# Editing an antibody Fv against muconolactone delta-isomerase

## The starting design

The starting design is an antibody Fv that sits mainly on a helical stretch of muconolactone delta-isomerase from Actinomycetes. All structures and binding outcomes here come from computational prediction, not from measurement.

Target sequence: MEFLVTMTTHVPDGTPPDTVDDVRAREAAHSRELAEQGHLLRLWRPPLQPGEWRTLGLFAATDAEELERVLASMPLRIWRIDEVTPLSPHPNDPAGHSK

Starting design: VH: QVQLVQSGAEVKKPGASVKVSCKASGYTFTLFAINWMRQAPGQGLEWMGWISNFRDATTYADKFQGRVTFTLDTSISTAYMELSRLRSDDTAVYYCAREATPDAPVPYLRIWGQGTLVTVSS VL: DVVMTQSPLSLPVTLGQPASISCRSSQSLVNDYGDSALHWYLQKPGQSPQLLIYEASNRYSGVPDRFSGSGSGTDFTLKISRVEAEDVGVYYCMQSLDGRFTFGQGTKLEIK

Predicted structure:
């Protein structure tokens, strides 16, 4: 199954910038691992207002329980609220087969 | 705290090599690229290139290609820059600097070492 | 290579007055995603450079709000709304398009 996940990050006030840098760097490394495992397919930056931190991700998992384990493994999860939209294939998807 | 501490000043003769160290602390060394710059006396900053364990890649500025080598020792969180076939116009302060996080939209330099003076004279 | 040109190269300013530094590039610094690969640094006397502004207009953590950056494409400006004694030093713009860096010549700011 595929899932569109809207990942909204709020860093607590007073968090040291060096701590934020380290979590961001670990997130980038972990995202590479998830992509290699076939769990993370795409990431996008949506339009944002100043101070907003939001990312859209396309994820693949067997079910919602596996997806939650994948999302919980991500370093930014400690500051993040995830909104999950499960997806079904669309007949007109250009990535689909015409057969 | 995040720090980059460089090796001490060096005096070299033309034709020699110099190896400057840059020891990192206070962050996960393998996840951030290290850039090298130099500044001749009374002159501006000049970029020499970068090395990244995370990207598994190294880039040298064209001017230094073939004379400069960047290496990392991840066991002691230390970056090295070696410049060979030194000339008098290589006299400069050499800086290491850590890049922004890998997810930054474009790279930029956040934390700089204190600089290492290399003097090349006969 | 991208060429970065700063003006003025020398900037004497009366304490408390505004200052403005221009930086021009030989090509656009906007990447394929619309981000500006232009940054500003200050090197105070006897110190290493320090980051002031990243991505044209974002103040780095701890930089006073009297510093502002603007511009897009090939023309960029750093403004100081009210110069203080601690602002003395050499200001550099730097481009980072395509992961290769070029500094401007520097602008030496002095209090007259």
């Amino acid at each position: 199954m595929e899932f569109l996940v809207t990942m909204t990050t709020h860093v607590p006030d007073g968090t040291p910038p060096d701590t934020v840098d380290d979590v961001r760097a670990r997130e980038a490394a972990h995202s590479r691992e998830l992509a290699e495992q076939g769990h993370l397919l795409r990431l996008w930056r949506p339009p944002l207002q100043p101070g907003e931190w939001r990312t859209l991700g396309l994820f693949a998992a067997t079910d919602a329980e596996e997806l939650e384990r994948v999302l919980a493994s991500m370093p930014l999860r400690i500051w993040r609220i995830d909104e999950v939209t499960p997806l079904s294939p669309h007949p007109n998807d250009p990535a689909g087969h015409s057969k | 705290q995040v720090q980059l501490v460089q090796s001490g000043a060096e005096v070299k003769k033309p034709g020699a090599s110099v190896k400057v160290s840059c020891k990192a602390s206070g962050y996960t060394f393998t996840l951030f690229a290290i850039n090298w710059m130099r500044q001749a006396p009374g002159q501006g900053l000049e970029w020499m290139g970068w090395i990244s364990n995370f990207r598994d890649a190294t880039t040298y500025a064209d001017k230094f290609q073939g004379r400069v080598t960047f290496t990392l020792d991840t066991s002691i969180s230390t970056a090295y820059m070696e410049l060979s076939r030194l000339r008098s116009d290589d006299t400069a302060v050499y800086y290491c600097a850590r890049e922004a996080t890998p997810d930054a939209p474009v790279p930029y330099l956040r934390i700089w070492g204190q600089g290492t003076l290399v003097t090349v004279s006969s | 290579d991208v060429v970065m040109t700063q003006s003025p190269l020398s900037l004497p300013v009366t304490l408390g007055q505004p200052a403005s530094i221009s930086c021009r590039s030989s090509q656009s610094l906007v990447n394929d995603y619309g981000d500006s690969a232009l940054h500003w640094y200050l090197q105070k006397p006897g110190q290493s450079p320090q980051l002031l502004i990243y991505e044209a207009s974002n103040r780095y953590s701890g930089v006073p709000d009297r510093f502002s950056g603007s511009g897009s494409g090939t023309d960029f400006t750093l403004k100081i709304s009210r110069v203080e004694a601690e602002d003395v030093g050499v200001y550099y713009c730097m481009q980072s398009l395509d992961g290769r860096f070029t500094f401007g010549q520097g602008t030496k700011l002095e209090i007259k």

Numbering is sequential along each chain, and binder residues are marked heavy or light.

The target helix offers both charged and nonpolar surface. Heavy R98 and R110 form salt bridges with target D21, while heavy D103 pairs with target R24 and heavy T101 rests against both of these target residues. Heavy L31, F32, F54 and P102 together cover a patch of target alanines, A25, A28 and A29, and heavy F54 also makes a backbone hydrogen bond with target R32.

Around this core, heavy V2 touches target D18, heavy T28 hydrogen-bonds to target D22, and light D35 pairs with R45 in a target loop.

## Trial 1: heavy F32Y, A33G and P102S

By the score, this variant is far inferior to the start, which remains the working design. Beforehand, heavy F32 lies against target D21 and A25, heavy P102 covers target A25 and A28, and heavy A33 has no stable contact. The variant cannot be placed reliably. Added hydroxyls may suit the alanine patch poorly, or glycine may loosen CDR-H1, but these possibilities cannot be separated.

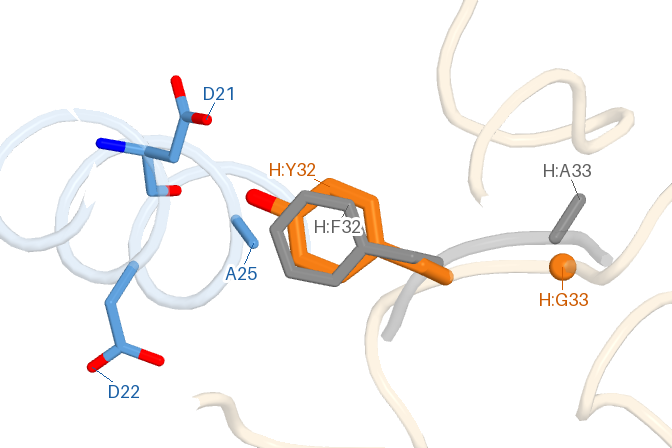
Heavy F32Y and A33G, laid onto the earlier pose, with old side chains gray, new ones orange and target D21, D22 and A25 blue. In every panel, a dashed line is a polar contact in that particular model; the text counts only contacts that most of the models share.

## Trial 2: heavy N53Q and A104I, light A37G

The result is superior by the score, and all three edits enter the working design. Heavy I104 packs against target R24, where alanine made no lasting contact. Arginine has a hydrocarbon stem beneath its charged tip, which plausibly suits isoleucine. The other edited positions stay off the target, though they may act indirectly. Heavy R110 also gains a salt bridge with target D18, while a few contacts lapse, including the hydrogen bond from heavy T28.

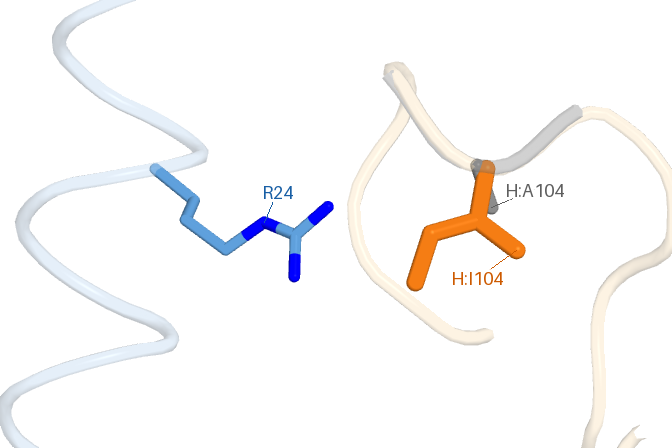
Heavy A104I beside target R24.

## Trial 3: heavy T28S, F54L and R110Q, light Y33N

This set scores as far inferior and is dropped. Heavy L54 still touches target A29 and R32, but lacks phenylalanine's contact with target A28 and the backbone hydrogen bond. Heavy Q110 exchanges the salt bridge to target D18 for a hydrogen bond to target D21. Light N33 only grazes target R45, which the tyrosine leaned on, and heavy I104 leaves target R24. A hydrogen bond from heavy S28 to target D22 apparently cannot offset these losses.

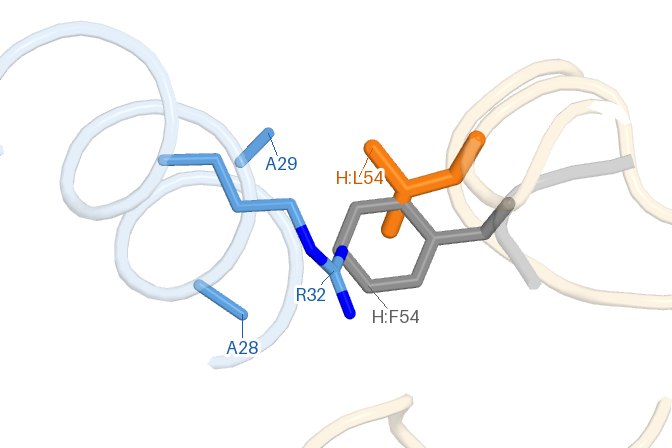
Heavy F54L with target A28, A29 and R32.

## Trial 4: heavy L31E, T101D, P102S and D103Y

The variant is far inferior by the score, so the working design stands. No dependable pose emerges, leaving only the old contacts to reason from. Heavy L31 lies on target A25 and R26, heavy T101 on target D21 and R24, and heavy P102 on target A25. An aspartate near target D21 may be repelled, and tyrosine cannot reproduce the salt bridge between heavy D103 and target R24.

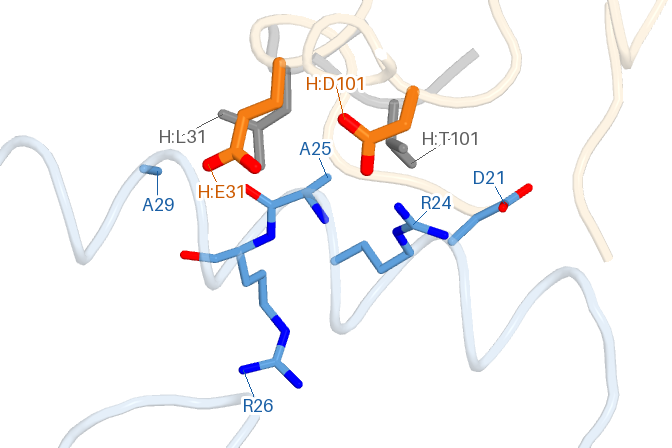
Heavy T101D and L31E, laid onto the earlier pose, near target D21, R24, A25, R26 and A29.

## Trial 5: heavy T101Y, P102S and I104F

The score marks this combination as far inferior, and it is set aside. Heavy Y101 keeps threonine's contacts and extends to target A25 and A28. Meanwhile, heavy S102 loses proline's contact with target A25, heavy F104 lies on target R45 instead of R24, and heavy F54 comes away from target A28. The new rings may be displacing well-placed neighbours, so broader contact at one position need not help the whole.

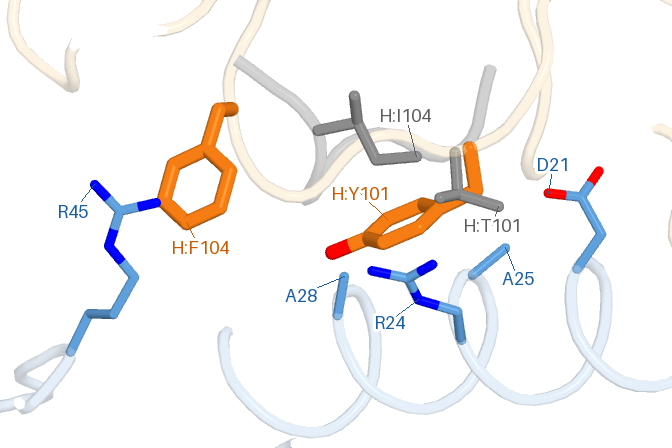
Heavy T101Y and I104F among target D21, R24, A25, A28 and R45.

## Trial 6: heavy I34M and T101P, light N58S

These edits prove superior by the score and are carried forward. Heavy P101 touches target D21 and R24 just as threonine did, and the other two positions have no stable contact before or after. The gains are nearby: heavy L31 reaches target A29, heavy P102 regains target A28, and heavy D103 again packs against target R24. Proline restricts the backbone and may hold CDR-H3 in a suitable shape, although its effect is not isolated.

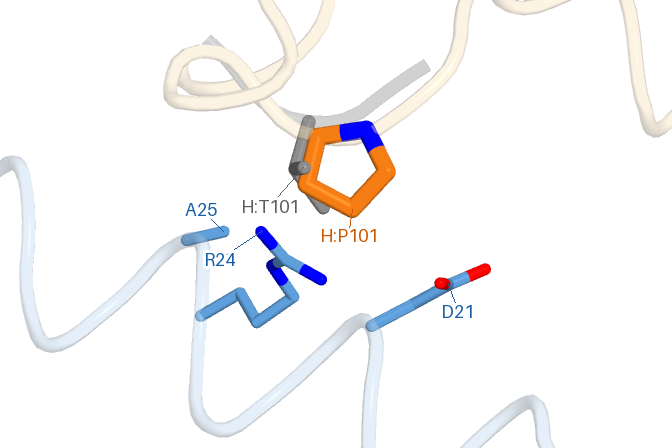
Heavy T101P with target D21, R24 and A25.

## Trial 7: heavy F54L, P102A, I104A and P105D

Against the working design, this variant is far inferior by the score and is not kept. Heavy L54 again loses target A28 and the backbone hydrogen bond. Heavy A102 and A104 merely brush target A28 and R24, respectively. Heavy D105 forms a salt bridge with target R45, which proline scarcely reached, but shrinking three nonpolar side chains probably costs more than that pair returns.

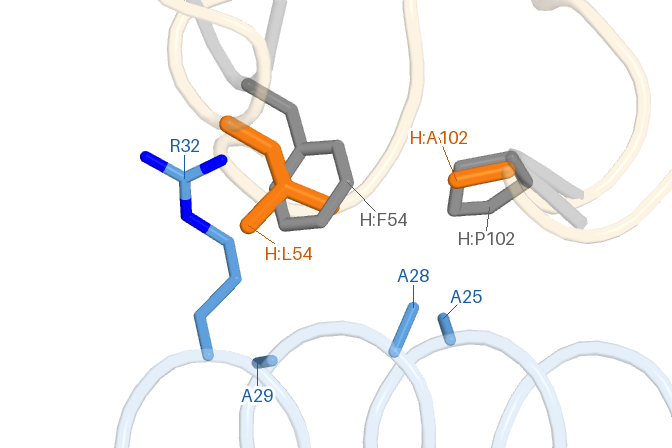
Heavy F54L and P102A beside target A25, A28, A29 and R32.

## Trial 8: heavy R55K, V106I and L109F

The score is about level, and the working design is unchanged. None of these positions holds a contact with the target in either form, consistent with a tolerance for conservative changes away from the interface. Heavy R110 and light Y60 pick up contacts with target P17, without evident benefit.

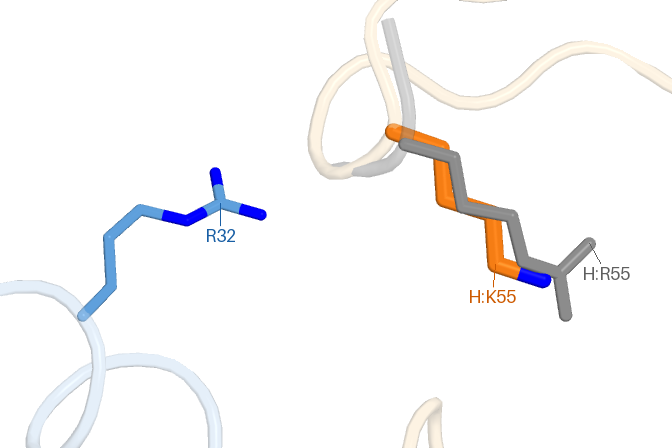
Heavy R55K shown with target R32.

## Trial 9: heavy R55K, P102S and P105E, light D35N

This variant is comparable by the score and is not adopted. Target R45 changes partners, losing its salt bridge with light D35 and gaining bridges with heavy E105 and D103. Heavy S102 only skims target A28, where proline covered target A25 and A28, and heavy K55 stays off the target. The gains and losses may roughly cancel.

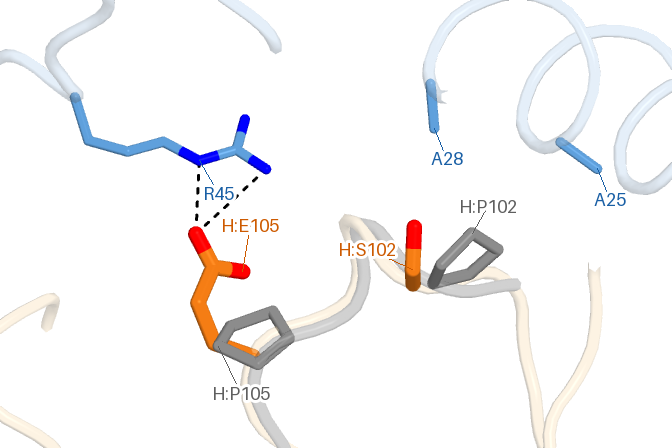
Heavy P102S and P105E with target A25, A28 and R45.

## Trial 10: heavy P102S, light D32K, S36T and Y60A

Superior by the score, this variant becomes the working design. Heavy S102 gives up most of proline's packing, light A60 loses tyrosine's faint contact with target P17, and light positions 32 and 36 remain out of steady contact. Heavy R110 settles against target P17, while light Y33 leaves target R45. These contacts do not readily explain the improvement.

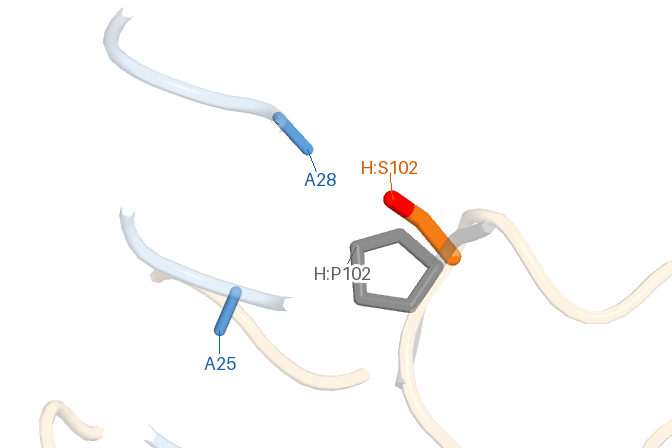
Heavy P102S beside target A25 and A28.

## Trial 11: heavy T28R, F54Y and D103Y

The outcome is far inferior by the score, and the edits are discarded. The prediction gives no trustworthy placement. Heavy T28 had only a marginal contact with target D22, but heavy F54 covered target A28, A29 and R32, and heavy D103 paired with target R24. Removing that charge and adding a hydroxyl near the alanines are both plausible costs.

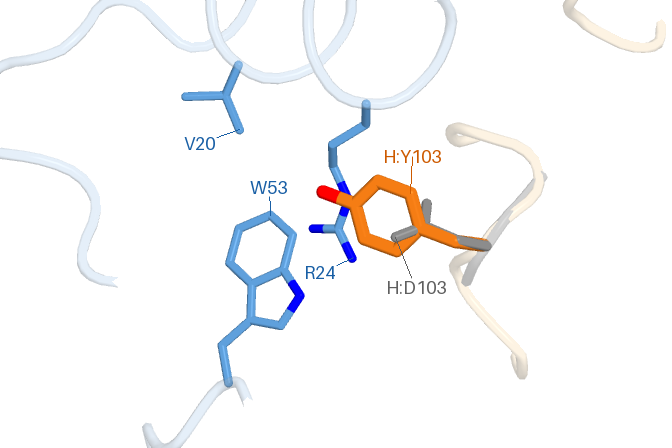
Heavy D103Y, laid onto the earlier pose, near target V20, R24 and W53.

## Trial 12: heavy E99Q, P101T and I104A

By the score this design is far inferior, and it goes no further. Heavy T101 retains proline's contacts with target D21 and R24, but heavy A104 loses isoleucine's hold on target R24. The result fits a role for the proline and isoleucine. However, heavy E99Q, though it has no stable target contact, removes a charge within CDR-H3 and could also contribute.

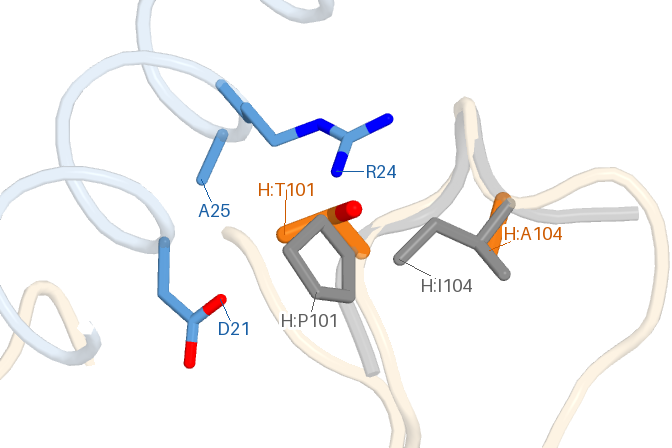
Heavy P101T and I104A with target D21, R24 and A25.

## Trial 13: heavy L31W, F54Y and I104E

These changes score as far inferior and are left behind. Heavy W31 covers target A25 and A29 as leucine did, whereas heavy Y54 keeps only a glancing contact with target R32. Heavy E104 packs against target R24 and adds a salt bridge. Yet heavy R110 loses target P17 and D18 and sits near the like charge of target R24. The disruption at heavy positions 54 and 110 probably outweighs the new pair.

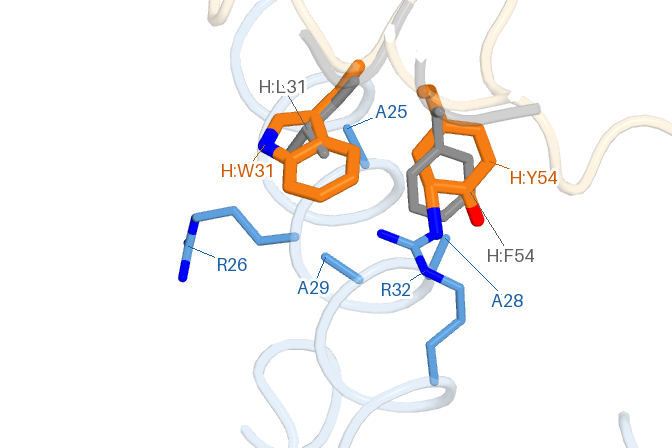
Heavy L31W and F54Y along target A25, R26, A28, A29 and R32.

## Trial 14: heavy S102P, light G37A and A60D

The variant is inferior by the score, so the working design holds. Heavy P102 restores packing on target A25 and A28, and neither light position contacts the target steadily. Despite gains elsewhere, including a hydrogen bond from heavy T28 to target D22, heavy R110 loses target P17 and D18. That loss may matter more than the recovered packing.

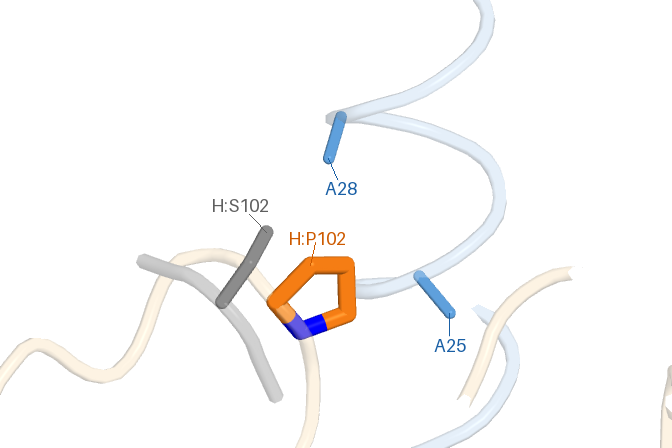
Heavy S102P beside target A25 and A28.

## Trial 15: heavy P101Y and I104S, light V30A

This set is far inferior by the score and is not retained. Its position on the target is too uncertain to assign contacts. Light V30 had no stable contact, but heavy P101 and I104 both lay against target R24. Replacing one with a bulky ring and the other with a small polar group may spoil that fit.

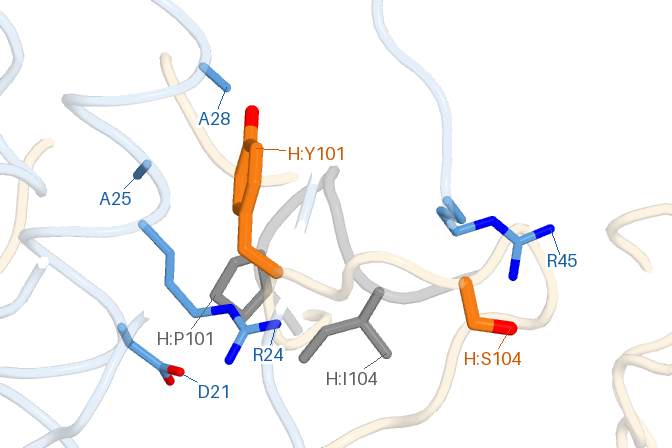
Heavy P101Y and I104S with target D21, R24, A25, A28 and R45.

## Trial 16: heavy T28E, D103R, P105K and R110N

The score puts this variant far below the working design, and it is rejected. No reliable pose is found, but the old contacts suggest mismatched charges. Heavy D103R and P105K put positive groups at positions facing target R24 and R45, while heavy T28E puts an acid near target D22. Heavy R110N removes the charge that paired with target D18 and D21.

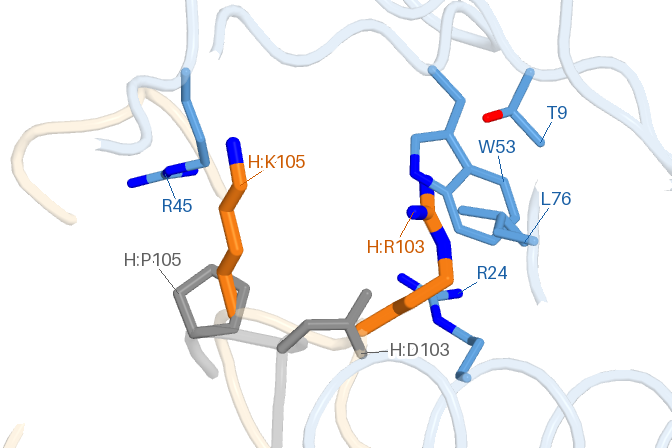
Heavy D103R and P105K, laid onto the earlier pose, with target T9, R24, R45, W53 and L76.

## Trial 17: heavy T58I and I104D, light S58N

The result is inferior by the score, and the edits are not taken up. Heavy D104 replaces isoleucine's packing on target R24 with a salt bridge, and position 58 makes no lasting contact in either chain. As with glutamate earlier, an acid here may add little, since heavy D103 already pairs with target R24 and burying a charge means stripping away water.

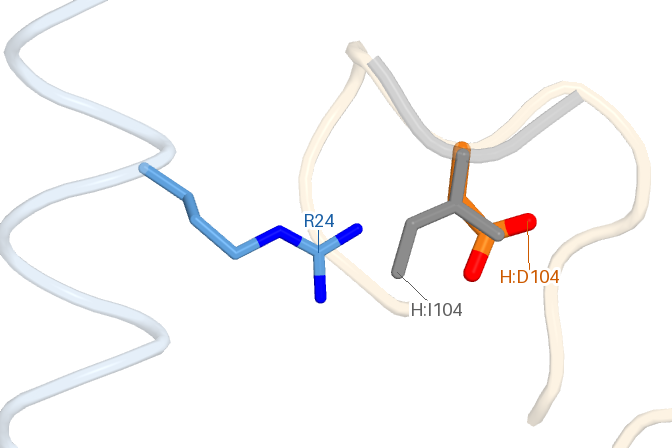
Heavy I104D beside target R24.

## The final design

The best design comes from trial 10. It is far superior to the start by the score, and its interface is predicted with confidence. It carries heavy I34M, N53Q, T101P, P102S and A104I, with light D32K, S36T, A37G, N58S and Y60A.

Final design: VH: QVQLVQSGAEVKKPGASVKVSCKASGYTFTLFAMNWMRQAPGQGLEWMGWISQFRDATTYADKFQGRVTFTLDTSISTAYMELSRLRSDDTAVYYCAREAPSDIPVPYLRIWGQGTLVTVSS VL: DVVMTQSPLSLPVTLGQPASISCRSSQSLVNKYGDTGLHWYLQKPGQSPQLLIYEASSRASGVPDRFSGSGSGTDFTLKISRVEAEDVGVYYCMQSLDGRFTFGQGTKLEIK

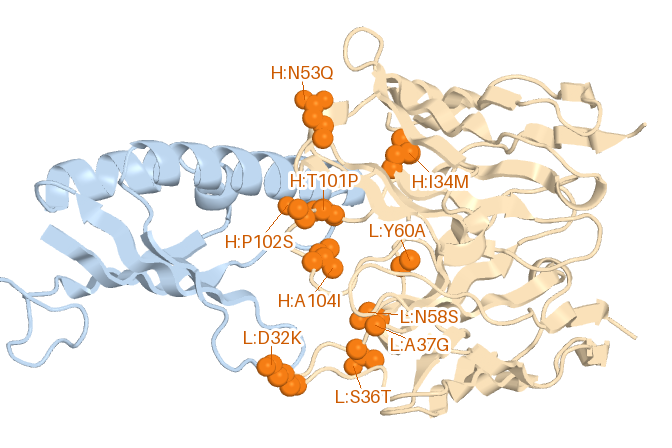
The whole final complex, with the target pale blue, the binder pale orange and side chains that differ from the start as orange spheres.

## What this target wants from a binder

Every trial combines edits, so preferences at single positions are inferences. The predictions favor nonpolar cover for target A25, A28 and A29, supplied by heavy L31, F32 and F54. Around target R24, they favor compact heavy P101, acidic heavy D103 and branched, hydrophobic heavy I104. Target D18 and D21 are best met by positive charge, with heavy R110 pairing with both and heavy R98 with the latter.

The edges appear more adaptable. Target R45 pairs with light D35 but can accept acids from CDR-H3 instead, and heavy position 102 can be serine despite making little contact.

The predictions disfavor designs with leucine or tyrosine at heavy 54, tyrosine or aspartate at heavy 101, or a small, acidic or aromatic residue at heavy 104. They also disfavor losing the charges of heavy D103 and R110, and gaining a salt bridge at the expense of close packing along the helix.